Engineer: A phenylalanine on a helix, with isoleucines and glutamates nearby, marks this site on a GrxA family glutaredoxin from Pseudomonadota.

The target sequence is: MKITIYGKDSCSYCKRAVELAKQLKSQGHGDYEYIDIVEAGIDAAALGELVGKQVRTVPQIFVEGEPIGGYTELAIFASIQ

The starting nanobody is: ELQLVESGGGLVQAGGSLTVSCAASGFGVDINLMGWSRQAPGKERELVAMIVGSSRIYYADTVEGRFTISRDNAKNTLYLQMNSLKPEDTAMYYCVALANSLDPYDDRAGAYWGQGTQVTVSG

Structure prediction before any mutation:
Amino acid sequence: MKITIYGKDSCSYCKRAVELAKQLKSQGHGDYEYIDIVEAGIDAAALGELVGKQVRTVPQIFVEGEPIGGYTELAIFASIQ
Amino acid sequence: ELQLVESGGGLVQAGGSLTVSCAASGFGVDINLMGWSRQAPGKERELVAMIVGSSRIYYADTVEGRFTISRDNAKNTLYLQMNSLKPEDTAMYYCVALANSLDPYDDRAGAYWGQGTQVTVSG
Repeated sequence: MKITIYGKDSCSYCKRAVELAKQLKSQGHGDYEYIDIVEAGIDAAALGELVGKQVRTVPQIFVEGEPIGGYTELAIFASIQ
Repeated sequence: ELQLVESGGGLVQAGGSLTVSCAASGFGVDINLMGWSRQAPGKERELVAMIVGSSRIYYADTVEGRFTISRDNAKNTLYLQMNSLKPEDTAMYYCVALANSLDPYDDRAGAYWGQGTQVTVSG
């Protein structure tokens, strides 16, 4: 199972999402990757294309390549593991 | 809100097959994923299969190749076809969903669990 996190370094919830993904990995629940949208040159329009709808916030979280929302949704997803 | 009701559990011989079902009902939610979690007595829960979004499927290594998850969107029903059953598959099987409210004044996300259906594999 793979978790992908789109975020930026100035975003505290992005850092919290990465920490939660690390905990899930240490518990054997999968792997994760983090994509810095500033470094990757991903603007809001490009991120919206990836999510499949207009988005205004980071982080944007994908599980198995499907968007599930932001940090709150990741935390709820972790609770069902 | 969302309600999940499992059915189809029972007693089956090792090597046999069984299908469990989860009927989903409710208003004003957008389901982000649905899946099956199981728990045997004295063991931790294990997420065995899920459908994420419209078509992405995950299986735990312990069931891959033996279990098939599917969904009938017209009936809002999730299925788990379990083949080549082993005694270690004995557990309570729970339907689980992650969903968001569609009400613009109630932006709650939540995990939803059914009551469970018991699967017992003798053998």

Analyst: Every structure and outcome here is computed, and none is confirmed by experiment. Numbering runs sequentially along each chain and follows no antibody scheme. Each round is compared with the working design, the best so far.

Engineer: What does p.Leu33Thr do in the binder's CDR1?

Analyst: The start has no reliable placement on the target, so Leu33 has no assignable partners. The variant ranks lower. Its placement is uncertain too, so contacts cannot explain why.

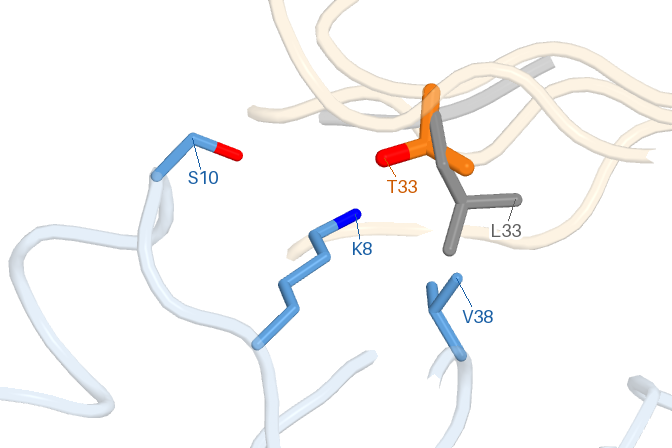
p.Leu33Thr near target Lys8, Ser10 and Val38, with the old binder laid onto the new pose, the old side chain gray, the new one orange and target residues blue. Each close-up shows one of several predicted models, with close polar atoms joined by dashes; some don't hold up in repeat predictions, and the text doesn't count them.

Engineer: And p.Asn100Tyr, in CDR3?

Analyst: Asn100's partners are likewise unknown. Predicted affinity decreases, and the aromatic ring brings no trustworthy pose.

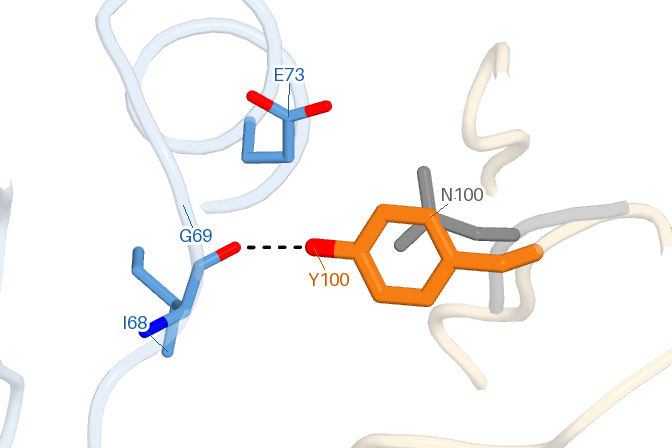
p.Asn100Tyr with target Ile68, Gly69 and Glu73.

Engineer: What about a ring elsewhere, p.Ala111Phe?

Analyst: Ala111 cannot be placed against the target either. This variant is inferior by the score, and its docking remains unresolved.

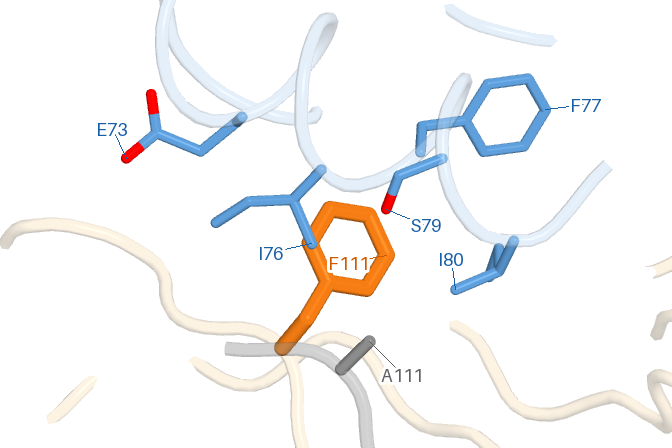
p.Ala111Phe with target Glu73, Ile76, Phe77 and Ile80.

Engineer: How does p.Val96Ser fare?

Analyst: It swaps a hydrophobic CDR3 residue, with no defined contacts yet, for a small polar one. It ranks lower, again without a dependable pose, so the start remains the working design.

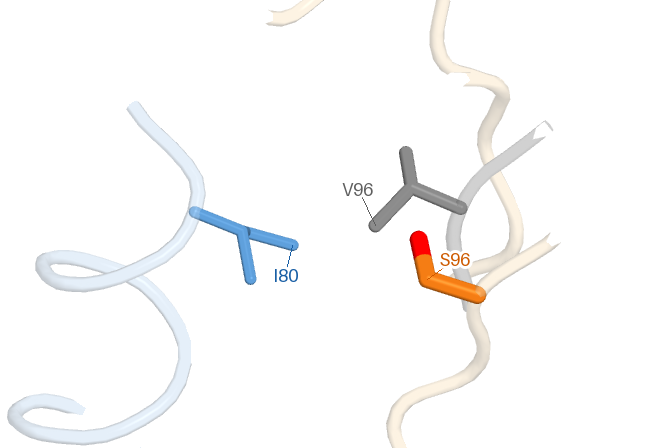
p.Val96Ser with target Ile80.

Engineer: What happens with p.Asn100Arg?

Analyst: A positive side chain replaces the neutral asparagine, whose contacts are undefined. Predicted affinity increases, and this becomes the working design. The complex now has a credible pose, with binder Arg100 forming a salt bridge to the target's helical Glu73. That charge pair probably helps anchor CDR3.

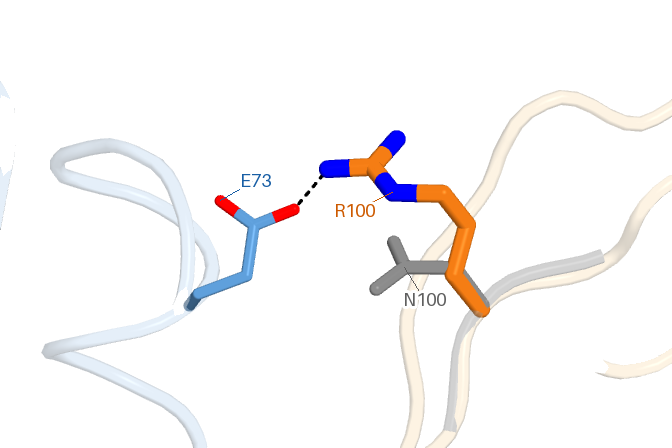
p.Asn100Arg with target Glu73.

Engineer: With Arg100 in place, what does p.Asp107Pro do?

Analyst: Asp107, in CDR3, makes no consistent contact with the target. The variant ranks far lower, and the pose becomes uncertain again. Proline restricts the backbone and removes an amide hydrogen, so it may distort the loop that presents Arg100.

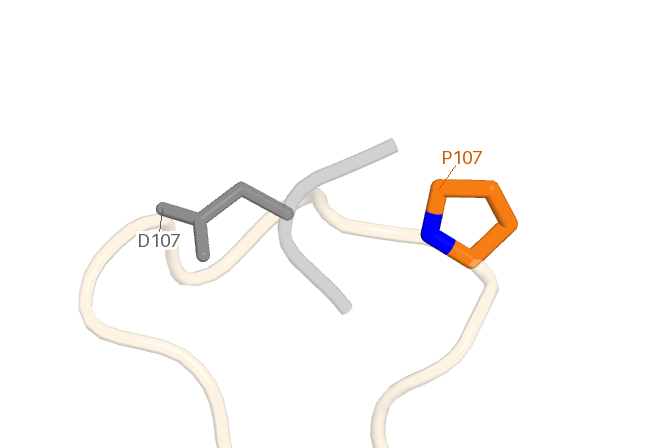
p.Asp107Pro laid onto the earlier design's pose, with no target residue near enough to draw.

Engineer: And p.Arg100Lys, which keeps the charge?

Analyst: Arg100 pairs with target Glu73. Lysine is inferior by the score, so arginine stays. Lys100 still makes the salt bridge, suggesting that arginine's reach or its broad, hydrogen-bonding guanidinium group matters beyond charge.

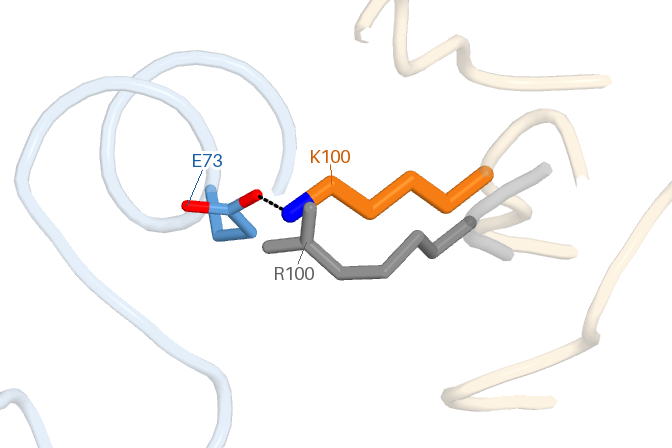
p.Arg100Lys with target Glu73.

Engineer: Over in CDR2, what comes of p.Gly53Asn?

Analyst: Gly53 only grazes Glu66 on a target strand. The ranking is essentially unchanged, and glycine is kept. Asn53 rests against Glu66 and hydrogen-bonds to the backbone of target Pro67, while binder Ser55 gains a hydrogen bond to Glu66. The cost of stripping water from these polar groups may cancel their benefit.

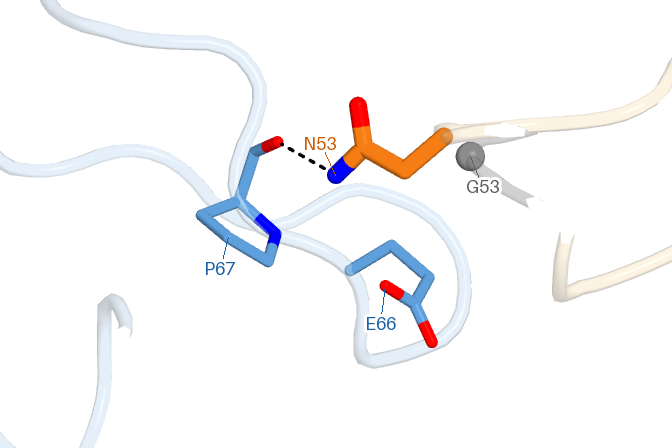
p.Gly53Asn with target Glu66 and Pro67.

Engineer: What about p.Arg56Ala?

Analyst: Arg56, in CDR2, lies against target Glu64 and Glu66. Predicted affinity increases greatly, and the mutation joins Arg100 in the working design. Ala56 touches the same two glutamates, so the contacts alone do not explain the gain. Arginine has no salt bridge there despite its acidic neighbours, and a small side chain may simply fit better.

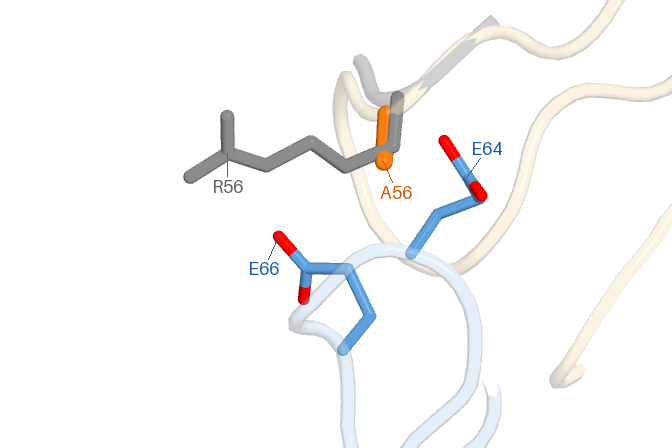
p.Arg56Ala with target Glu64 and Glu66.

Engineer: How does p.Ala109Asn compare?

Analyst: Ala109, in CDR3, sits against target Glu73. The variant is far inferior by the score. Asn109 adds a hydrogen bond to Glu73, but binder Leu98 trades target Glu73 for Ile80. Binder Asn32 loses its hydrogen bond to the target's Ile68 backbone, and binder Val52 leaves target Val63. The extra bulk seems to shift the whole interface.

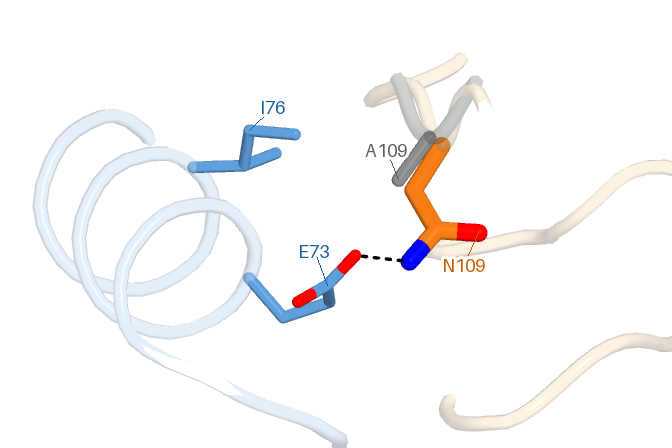
p.Ala109Asn with target Glu73 and Ile76.

Engineer: And p.Ala56Val?

Analyst: Ala56 touches target Glu64 and Glu66. Valine ranks far lower, so alanine stays. Val56 holds no stable contact, and binder Val52 loses target Val63, although binder Ser55 and Ile57 pick up Glu66 and Glu64, respectively. Taken with arginine, this suggests that anything much larger than alanine fits poorly here.

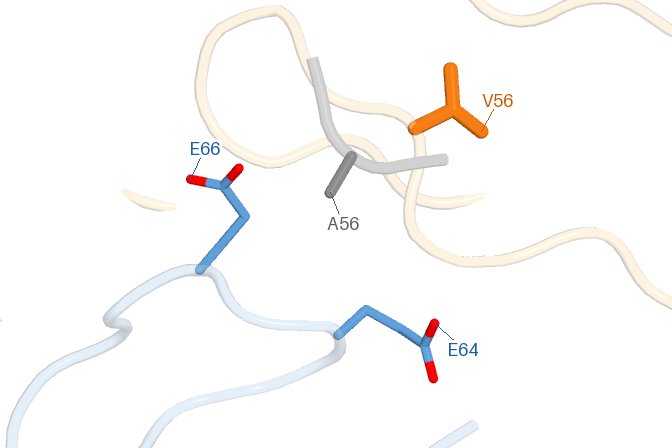
p.Ala56Val with target Glu64 and Glu66.

Engineer: What does the hydrophobic p.Ala109Ile give?

Analyst: It replaces the methyl group resting on target Glu73, and predicted affinity decreases. Ile109 reaches both Glu73 and Ile76, yet binder Asn32, Val52 and Leu98 change contacts just as they do with asparagine. A polar and a nonpolar residue causing the same disturbance points to size.

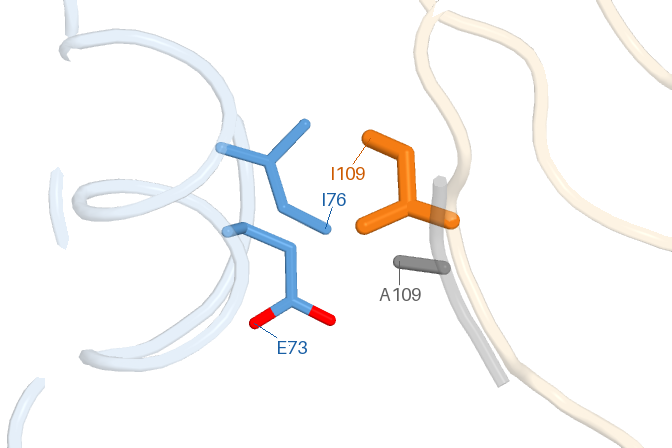
p.Ala109Ile with target Glu73 and Ile76.

Engineer: What follows from p.Met50Thr?

Analyst: Met50, in CDR2, lies against target Met1 and Phe77. The variant ranks lower. Thr50 keeps neither contact, and binder Asn32 loses its hydrogen bond to the target backbone. Threonine is probably too short to reach this hydrophobic patch.

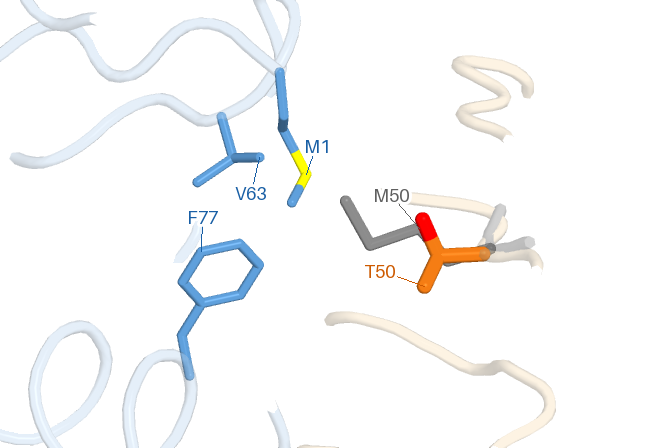
p.Met50Thr with target Met1, Val63 and Phe77.

Engineer: In CDR1, how does p.Asn32Lys do?

Analyst: Asn32 hydrogen-bonds to the backbone of target Ile68. Lysine is superior by the score and enters the working design alongside Ala56 and Arg100. Lys32 gives up that bond and leans on Ile68, close to the like charge of target Lys53. Packing by its long carbon chain may outweigh the repulsion, though the contacts do not settle this.

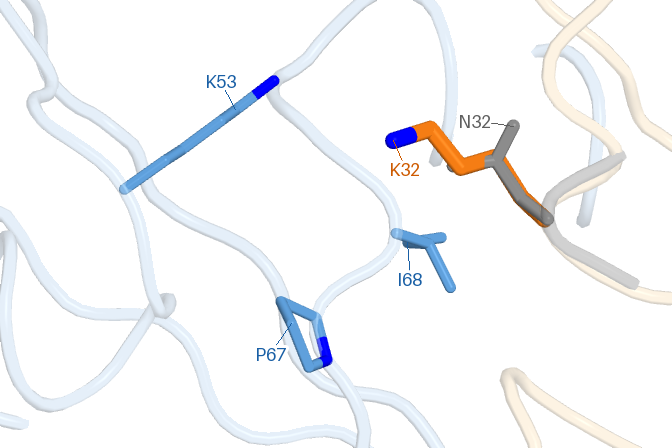
p.Asn32Lys with target Lys53, Pro67 and Ile68.

Engineer: On that background, what about p.Gly53His?

Analyst: Gly53 just brushes target Glu66. With histidine, predicted affinity decreases. His53 contacts target Glu66 and Pro67 and hydrogen-bonds to the Pro67 backbone. Binder Ser55 also bonds to Glu66, but binder Val52 loses target Val63. Asparagine at 53 preserves that hydrophobic contact, so the larger ring may be displacing useful packing.

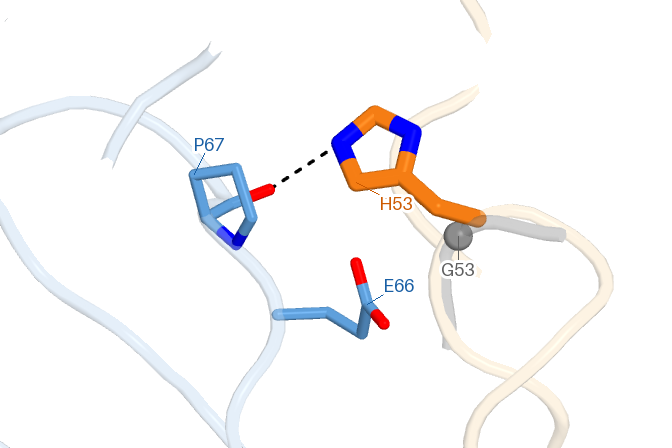
p.Gly53His with target Glu66 and Pro67.

Engineer: And p.Ala109Glu?

Analyst: Ala109 still rests on target Glu73. This variant ranks far lower. Glu109 presses one negative charge against another, and binder Lys32 comes off target Ile68. Repulsion probably compounds the size problem.

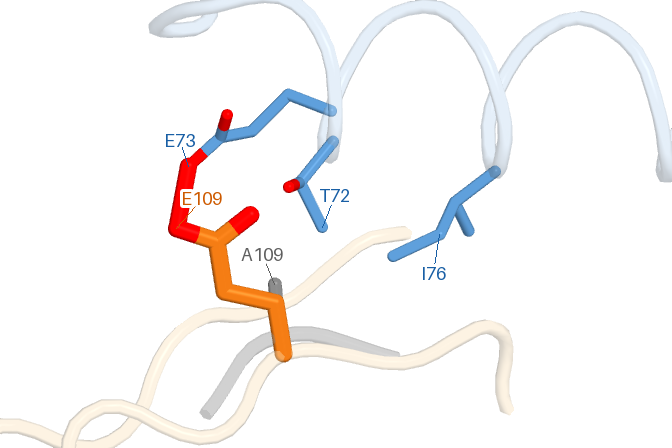
p.Ala109Glu with target Thr72, Glu73 and Ile76.

Engineer: What is the effect of p.Tyr58Ser?

Analyst: Tyr58, in CDR2, touches target Met1 and Glu64. Predicted affinity is about level, and tyrosine is retained. Ser58 keeps only Glu64, while binder Met50 loses target Met1 and binder Ala56 loses target Glu66. Those contacts appear to contribute little overall.

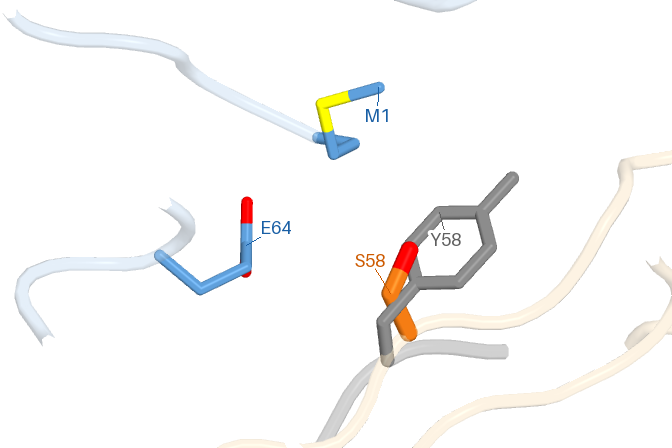
p.Tyr58Ser with target Met1 and Glu64.

Engineer: Which design ranks highest overall?

Analyst: It is p.Asn32Lys/p.Arg56Ala/p.Asn100Arg, which ranks far higher than the start and has a confidently predicted interface.

Its sequence is: ELQLVESGGGLVQAGGSLTVSCAASGFGVDIKLMGWSRQAPGKERELVAMIVGSSAIYYADTVEGRFTISRDNAKNTLYLQMNSLKPEDTAMYYCVALARSLDPYDDRAGAYWGQGTQVTVSG

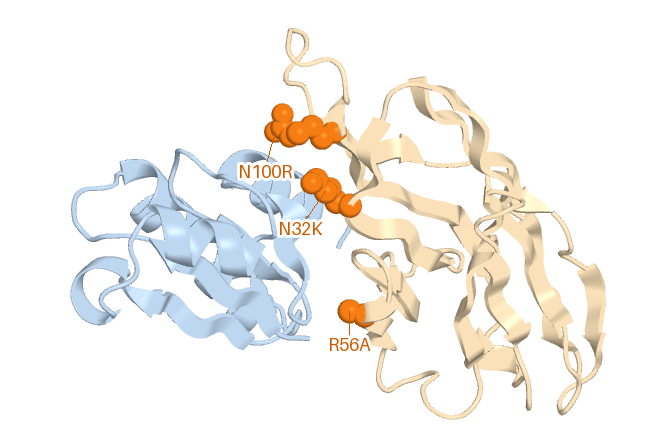
The whole final complex, with the target pale blue, the binder pale orange and the side chains of p.Asn32Lys/p.Arg56Ala/p.Asn100Arg as orange spheres.

Engineer: So what does this target want from a binder?

Analyst: The predictions favor hydrophobic cover for the helical surface around target Phe77. Binder Leu33, Met50 and Leu98 meet that ring, while Val96 and framework Trp113 meet target Ile80. Small polar replacements at 33, 50 and 96 all rank lower, although the comparisons at 33 and 96 lack reliable poses.

Around that core, they favor arginine at binder position 100 to pair with target Glu73, lysine at 32 against target Ile68, and binder Val52 kept against target Val63. Binder positions 56 and 109 both face glutamates, yet alanine ranks highest of the residues tried at each. Position 53 accepts glycine or asparagine, and 58 accepts tyrosine or serine.

They disfavor bulk at 56 or 109, negative charge beside target Glu73, histidine at 53 and proline at 107. Added hydrogen bonds bring no predicted gain here when they come at the cost of existing packing.